Binder Design Problems: A Minibinder for a 4VR Domain Protein

The target is the 4-vinyl reductase 4VR domain-containing protein.
Target sequence: MVFEKELKDLMKKGSSGKVSIKTYRMVTHGLQEISVGYSSALYFAGKKIAKNILADQIKGNDLKSIIKSLNSFFKKEGLGTLSIKEMTEKTATIILKNSASSSGMTPVGKPVCFFESGLMSGVLEVKTKKKVIVNEVLCGGLGDKIDEFLVKFE
Starting binder, the first current lead: NQTPEEEAQEKLEWVASQWAGVSLTAEQLAALLEIAGSNNPDEVVAFFADRLAEGKTVDEAIELLKEKFQ
All structures here are computed, and so are the outcomes: each reported effect rests on how a structure prediction model scores the interface, not on a measurement.

1. Problem: Assuming the E13A + S17H variant were built, with both changes on the binder's helix 1, would it beat the current lead at binding the target?
Solution: Probably not; it is predicted to fall short. In the lead, the binder's Glu13 forms a salt bridge with the target's Lys131, and Ser17 hydrogen-bonds to the target's Asn135. Ala13 and His17 make no steady contact. Trp14, between them, also loses its packing on Ser39 and its hydrogen bond to the backbone of Val134. Alanine has no charge to offer a lysine, which probably contributes. The lead stays as it was.

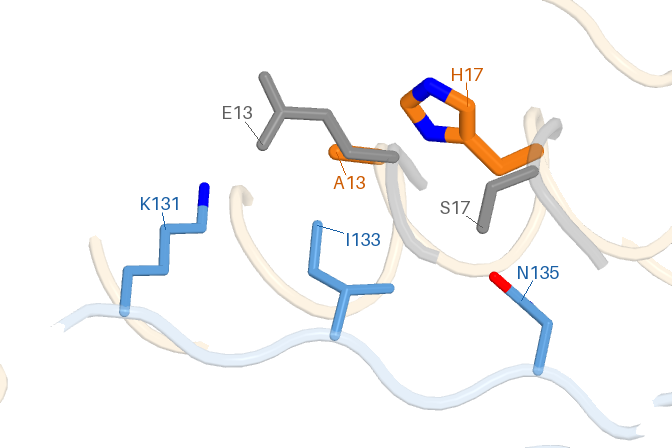
Close-up of E13A and S17H, with the old side chains in gray, the new ones in orange and the target's Lys131, Ile133 and Asn135 in blue. These views use one predicted model apiece and draw its polar contacts as dashes; only those that persist from model to model count as bonds in the text.

2. Problem: Weaker or stronger: the binder with Q9K + A49L, the first on helix 1 and the second on helix 3?
Solution: Stronger, by prediction. Ala49 only grazes the target's Val36 and Gly37, while Leu49 packs firmly on Gly37. Residue 9 touches nothing steadily before or after. Some contacts are lost elsewhere, including Trp19's packing on Val36 and Pro111. The larger nonpolar side chain at 49 is a plausible source of the gain, though the round doesn't isolate it. Both mutations carry forward into the new lead.

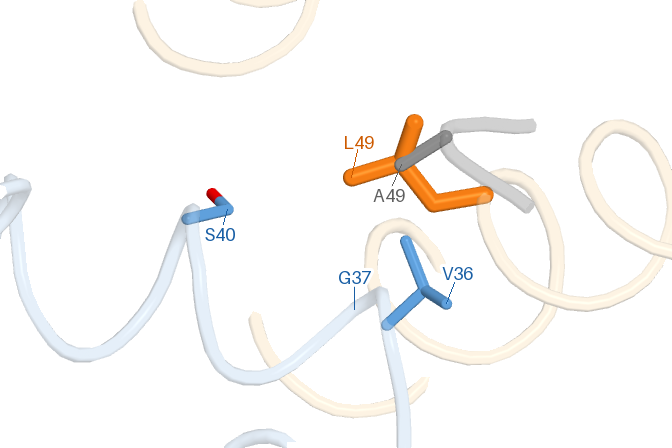
Close-up of A49L beside the target's Val36, Gly37 and Ser40.

3. Problem: E10P + A53K, on helices 1 and 3, would impair recognition of the target. True?
Solution: True, recognition would be badly impaired, according to the model. In the lead, Glu10 packs on the target's Phe44 and forms a salt bridge with Lys47, although it also sits near Glu125, a like charge. Ala53 packs on Val36. With both mutations the model no longer places the binder with confidence, so no new contacts can be read. Proline fits poorly inside a helix, which may be part of the trouble. The lead is unchanged.

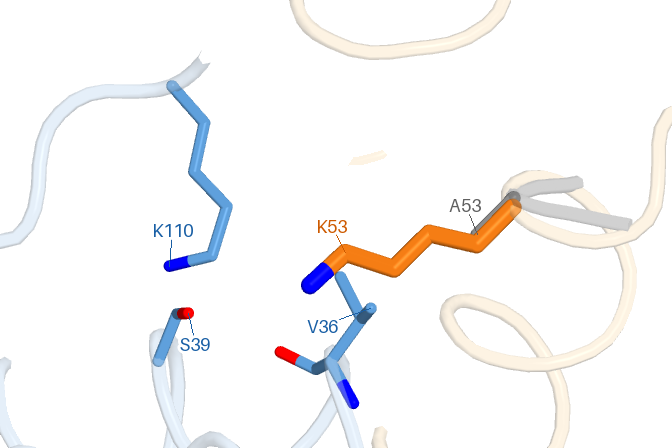
Close-up of A53K, laid onto the earlier design's pose, near the target's Val36, Ser39 and Lys110.

4. Problem: What's the likely effect of E10D + W14F + Q18M, all on helix 1?
Solution: Likely a large loss in predicted binding. Asp10 keeps the negative charge but pairs with the target's Lys131 instead of Lys47, and no longer packs on Phe44. Phe14 still packs on Tyr43, Phe44 and Phe114, but gives up Ser39, Ser40 and the hydrogen bond to the backbone of Val134. Met18 keeps Phe114 and loses its contacts with Asn135 and Glu136. Phenylalanine is aromatic but can't hydrogen-bond through its side chain, a likely handicap here. The three effects can't be separated, and the lead stands.

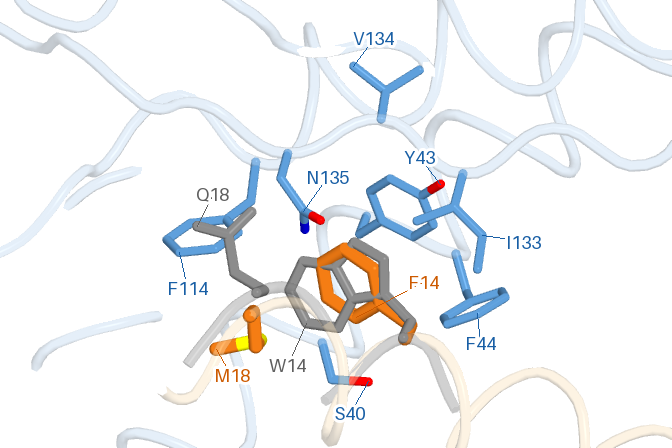
Close-up of W14F and Q18M among the target's Ser40, Tyr43, Phe44, Phe114, Ile133, Val134 and Asn135.

5. Problem: Does E10K + E13D, again on helix 1, reduce the binder's affinity for the target?
Solution: Yes, predicted affinity seems to decrease sharply. The lead's Glu10 and Glu13 form salt bridges with the target's Lys47 and Lys131. The altered binder has no reliable modelled position, so its contacts remain unknown. Lys10 would bring a positive charge towards Lys47, and that repulsion is a reasonable suspect. E13D keeps its charge on a shorter side chain, and its own share is unclear. Neither mutation is kept.

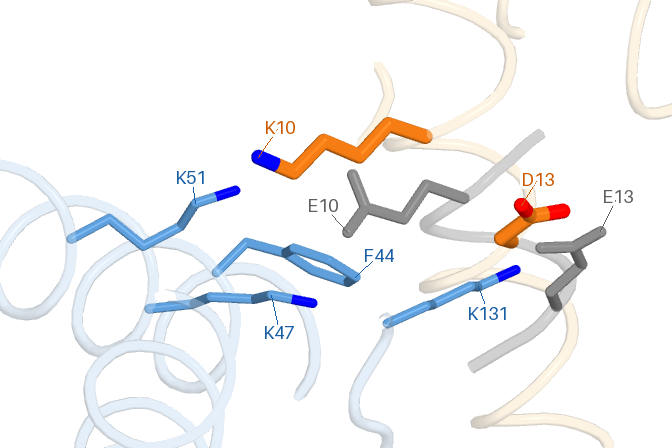
Close-up of E10K and E13D, laid onto the earlier design's pose, with the target's Phe44, Lys47, Lys51 and Lys131.

6. Problem: Assuming the K11F + W14N + W19E variant were built, would it beat the current lead? Residues 11 and 14 are on helix 1, and 19 is in the loop after it.
Solution: Probably not; it is expected to fall far short. Lys11 packs on the target's Phe44, Trp14 covers a patch from Ser39 to Phe114, and Trp19 packs on Lys110 and Phe114. After the change, the model can't settle on a binding pose. Swapping two large aromatic residues for smaller polar ones probably costs nonpolar contact, but no single mutation can be blamed. The lead holds.

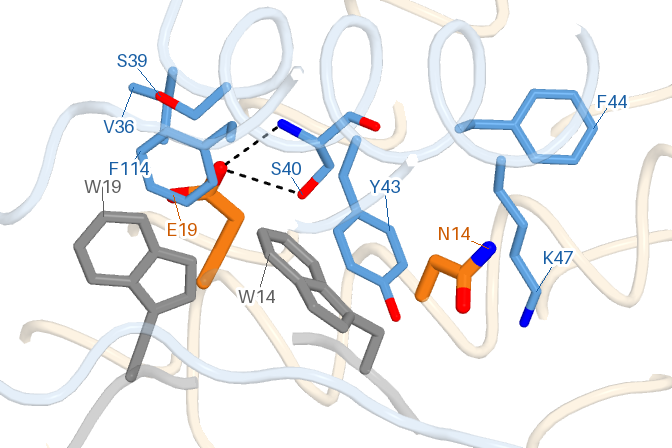
Close-up of W14N and W19E with the target's Val36, Ser39, Ser40, Tyr43, Phe44, Lys47 and Phe114.

7. Problem: Weaker or stronger: the binder with E10L + K11I, neighbors on helix 1?
Solution: Much weaker, by prediction. Both original residues pack on the target's Phe44, and Glu10 also pairs with Lys47. More nonpolar surface beside a phenylalanine might sound attractive, yet the model finds no trustworthy placement for this pair. Leucine can't answer the charge of Lys47, which may matter; what Ile11 does alone is unknown. The lead remains.

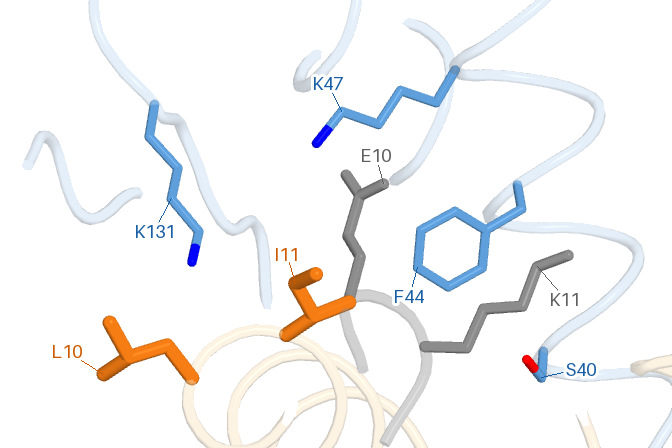
Close-up of E10L and K11I, laid onto the earlier design's pose, with the target's Ser40, Phe44, Lys47 and Lys131.

8. Problem: S17Q + Q18M, at the end of helix 1, would impair recognition of the target. True?
Solution: True, recognition would be impaired, the model suggests. Ser17's hydrogen bond to the target's Asn135 disappears, and Gln17 merely brushes Ile133 and Lys152. Met18 still packs on Asn135 but loses Phe114 and the hydrogen bond to the backbone of Glu136. Trp14 loses its hold on Ser39 and the backbone of Val134. Methionine's nonpolar side chain can't replace glutamine's hydrogen bond, a probable part of the cost. Nothing is carried forward.

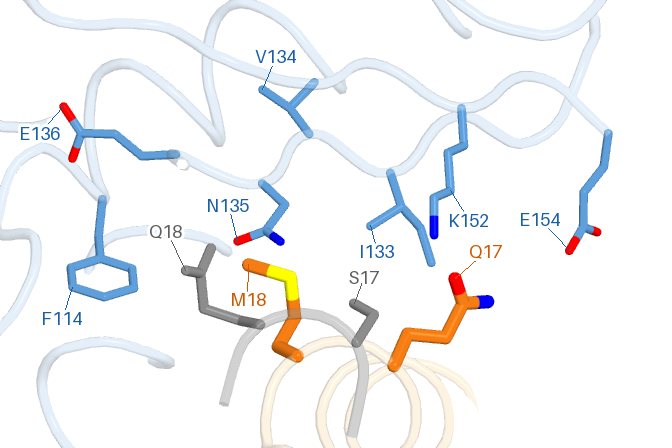
Close-up of S17Q and Q18M near the target's Phe114, Ile133, Val134, Asn135, Glu136, Lys152 and Glu154.

9. Problem: What's the likely effect of Q18Y + D50M, on helices 1 and 3?
Solution: Likely a large loss in predicted binding. Asp50 hydrogen-bonds to the target's Ser35 and to the backbone of Val36 and Gly37; Gln18 packs on Phe114 and Asn135. The changed binder gets no dependable pose. Methionine can't make aspartate's hydrogen bonds, so D50M is a fair suspect, though Q18Y shares the round. The lead is untouched.

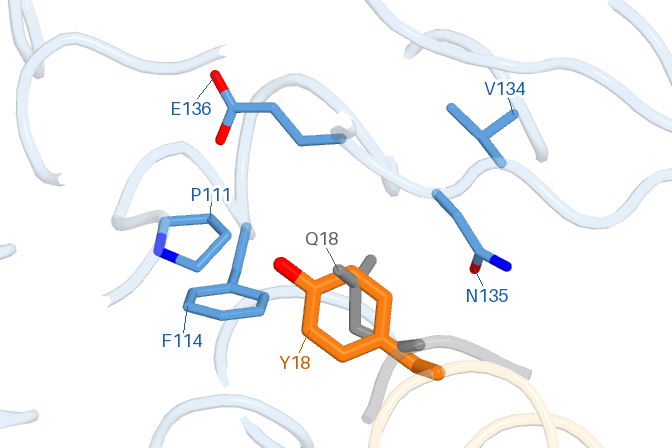
Close-up of Q18Y with the target's Pro111, Phe114, Val134, Asn135 and Glu136.

10. Problem: Does S17T + L49S, on helices 1 and 3, reduce the binder's affinity for the target?
Solution: Yes, predicted affinity seems to decrease. Thr17 keeps the hydrogen bond to the target's Asn135. Ser49 shifts from Gly37 to Val36, while Ala46 loses its packing on Gly37 and Asp50 its packing on Ser35. Trp19 regains Val36 and Pro111, but that isn't enough. Serine is smaller and more polar than leucine, which probably hurts, though the pair was only tested together. Leu49 stays in the lead.

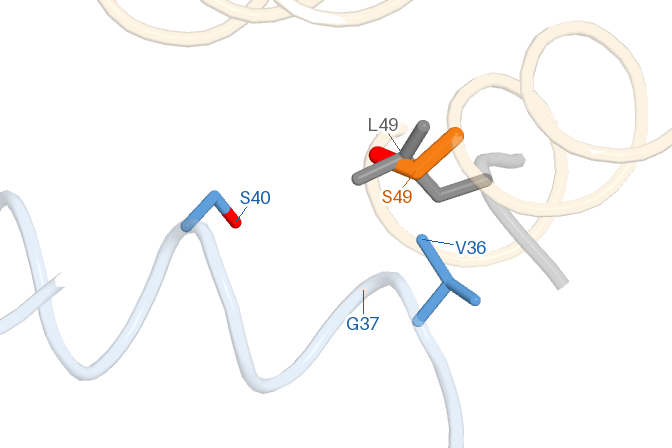
Close-up of L49S beside the target's Val36, Gly37 and Ser40.

11. Problem: Assuming the E10A + A46P variant were built, would it beat the current lead? The sites are on helices 1 and 3.
Solution: Probably not; it is predicted to fall far short. Glu10 gives up its salt bridge partner, the target's Lys47, and Ala46 normally packs on Gly37. No pose emerges that can be trusted. Proline within helix 3 may well disturb the helix, but the loss of Glu10's charge is a rival explanation. Both mutations are dropped.

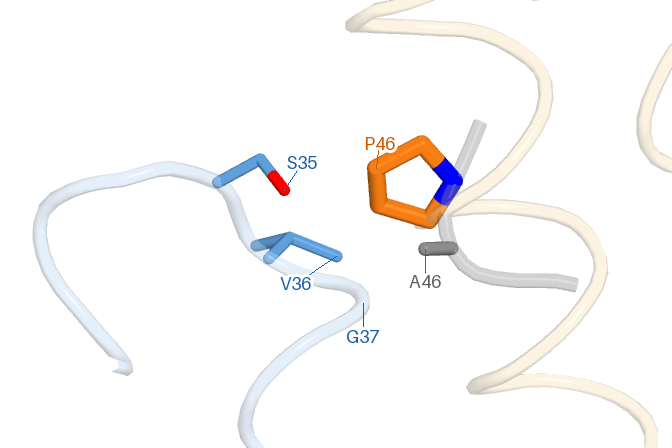
Close-up of A46P near the target's Ser35, Val36 and Gly37.

12. Problem: Weaker or stronger: the binder with W19M + P41A + A46I, one change in the loop and two on helix 3?
Solution: Stronger, by prediction. Ile46 packs on the target's Gly37 and reaches Tyr38 as well. Met19 gives up Trp19's packing on Lys110 and Phe114, and residue 41 has no steady contact either way. Trp14 and Gln18 lose contacts too, so the gain comes despite several losses. Isoleucine's extra nonpolar bulk is a likely help, not a proven one. All three mutations join the lead.

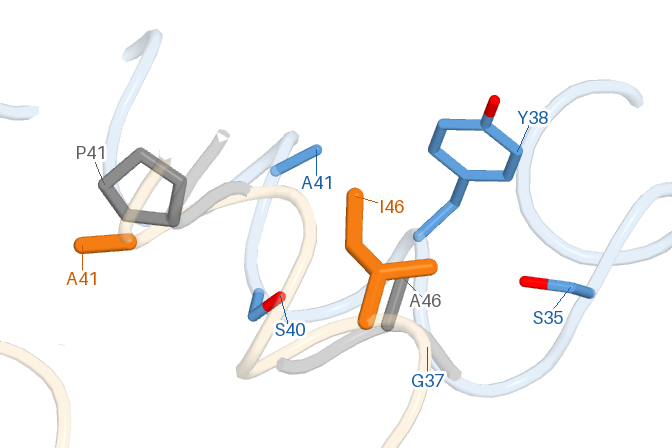
Close-up of P41A and A46I with the target's Ser35, Gly37, Tyr38, Ser40 and Ala41.

13. Problem: Q2E + L12F, in the opening loop and on helix 1, would impair recognition of the target. True?
Solution: Not true; recognition is predicted to improve. Gln2 has no steady contact, whereas Glu2 forms a salt bridge with the target's Lys131, at the price of sitting near Glu125. Phe12, like Leu12, doesn't touch the target steadily. Trp14 regains its hydrogen bond to the backbone of Val134. The opposite charges of Glu2 and Lys131 offer a sensible reason, with L12F's share unknown. Both mutations enter the lead.

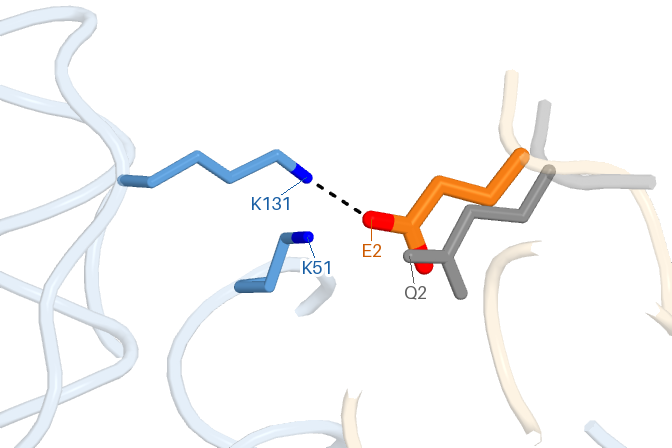
Close-up of Q2E with the target's Lys51 and Lys131.

14. Problem: What's the likely effect of E10Q + I46T + D50I, the first on helix 1 and the others on helix 3?
Solution: Likely a large loss in predicted binding. All three residues slip to glancing contact: Gln10 with the target's Phe44 and Lys47, Thr46 with Gly37, Ile50 with Ser35, Val36 and Gly37. New contacts from Ser17 and Gln18 don't make up for it. Two charged side chains become uncharged, so the lost salt bridge and hydrogen bonds probably weigh most. The lead is kept.

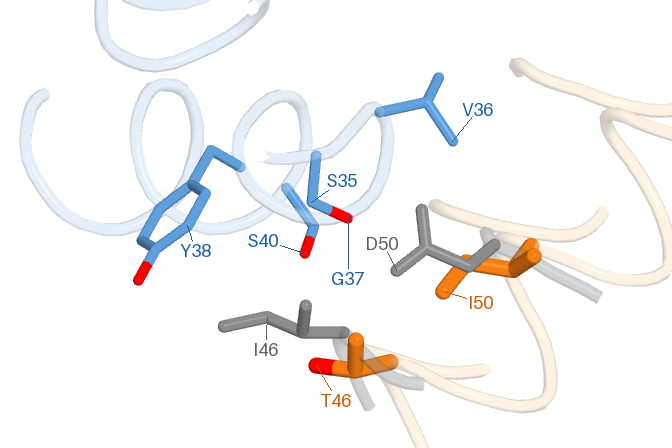
Close-up of I46T and D50I with the target's Ser35, Val36, Gly37, Tyr38 and Ser40.

15. Problem: Does V45Q + A53L, both on helix 3, reduce the binder's affinity for the target?
Solution: Yes, predicted affinity seems to decrease sharply. Val45 only skims the target's Ser40, and Ala53 packs on Val36. The model is unsure where the new binder sits. Leucine is nonpolar, so its character suits Val36; its greater size may not fit, but the contacts can't confirm that. The lead stands.

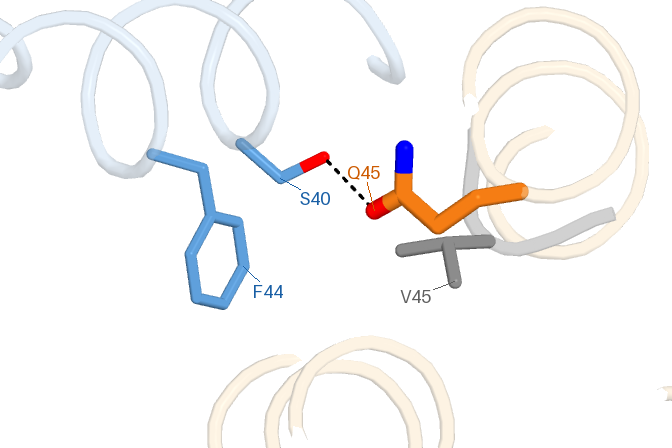
Close-up of V45Q with the target's Ser40 and Phe44.

16. Problem: Assuming the W14I + Q18K + D50L variant were built, would it beat the current lead? Residues 14 and 18 are on helix 1, and 50 is on helix 3.
Solution: Probably not; it is expected to fall far short. Trp14's broad packing and its hydrogen bond to the backbone of Val134 are at stake, as are Asp50's hydrogen bonds to Ser35 and to the backbone of Val36 and Gly37. Gln18 now makes only light contact. No credible pose results. Neither isoleucine nor leucine can hydrogen-bond through its side chain, a likely weakness at 14 and 50. The lead survives.

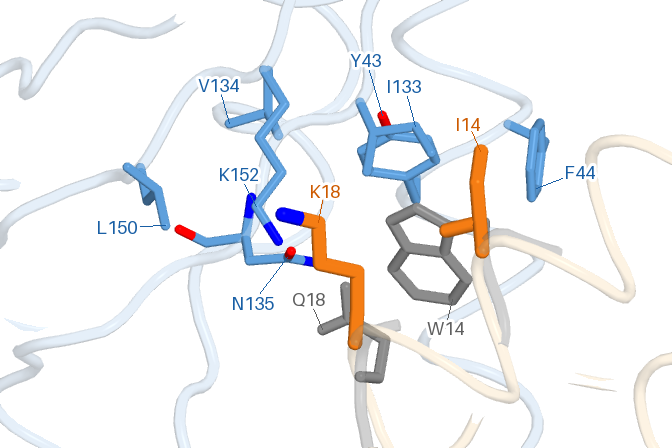
Close-up of W14I and Q18K, laid onto the earlier design's pose, with the target's Tyr43, Phe44, Ile133, Val134, Asn135, Leu150 and Lys152.

The overall best is therefore the lead from round 13, carrying Q2E, Q9K, L12F, W19M, P41A, A46I and A49L. It is predicted to bind far better than the start.
Final binder: NETPEEEAKEKFEWVASQMAGVSLTAEQLAALLEIAGSNNADEVVIFFLDRLAEGKTVDEAIELLKEKFQ

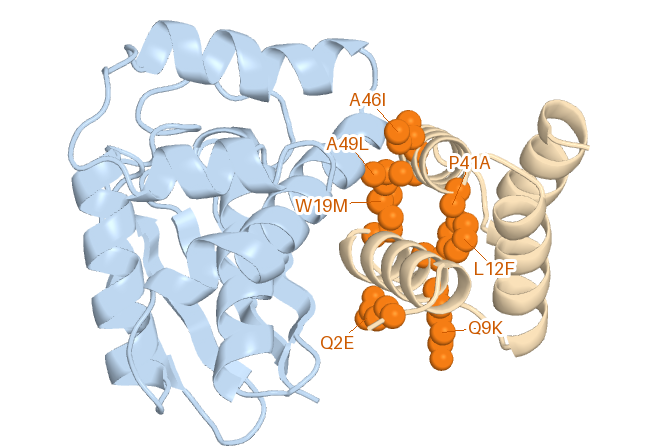
The whole final complex, with the target in pale blue, the binder in pale orange and the side chains that differ from the start as orange spheres.

What does this target want from a binder? On helix 1, the predictions favor a glutamate at 10, facing Lys47 and Phe44; all six replacements sit in variants that do far worse, always in company. They favor tryptophan at 14, which combines aromatic packing with a hydrogen bond to the backbone of Val134. A small hydroxyl residue at 17 can reach Asn135: serine does, and threonine keeps the bond, while histidine and glutamine lose it. Lys11 is best left alone, though its replacements were never tested singly.

On helix 3, the predictions favor nonpolar bulk at 46 and 49 against Gly37 and its neighbors, aspartate at 50 for Ser35 and the nearby backbone, and a small alanine at 53 beside Val36. A negative charge near Lys131, from residue 2 or 13, also looks useful.

What should be avoided? Proline within the contacting helices, nonpolar side chains at 50, and uncharged or positive ones at 10. Trp19 appears replaceable, since methionine there is part of an improved design. Most mutations came in groups, so these are leanings, not proofs.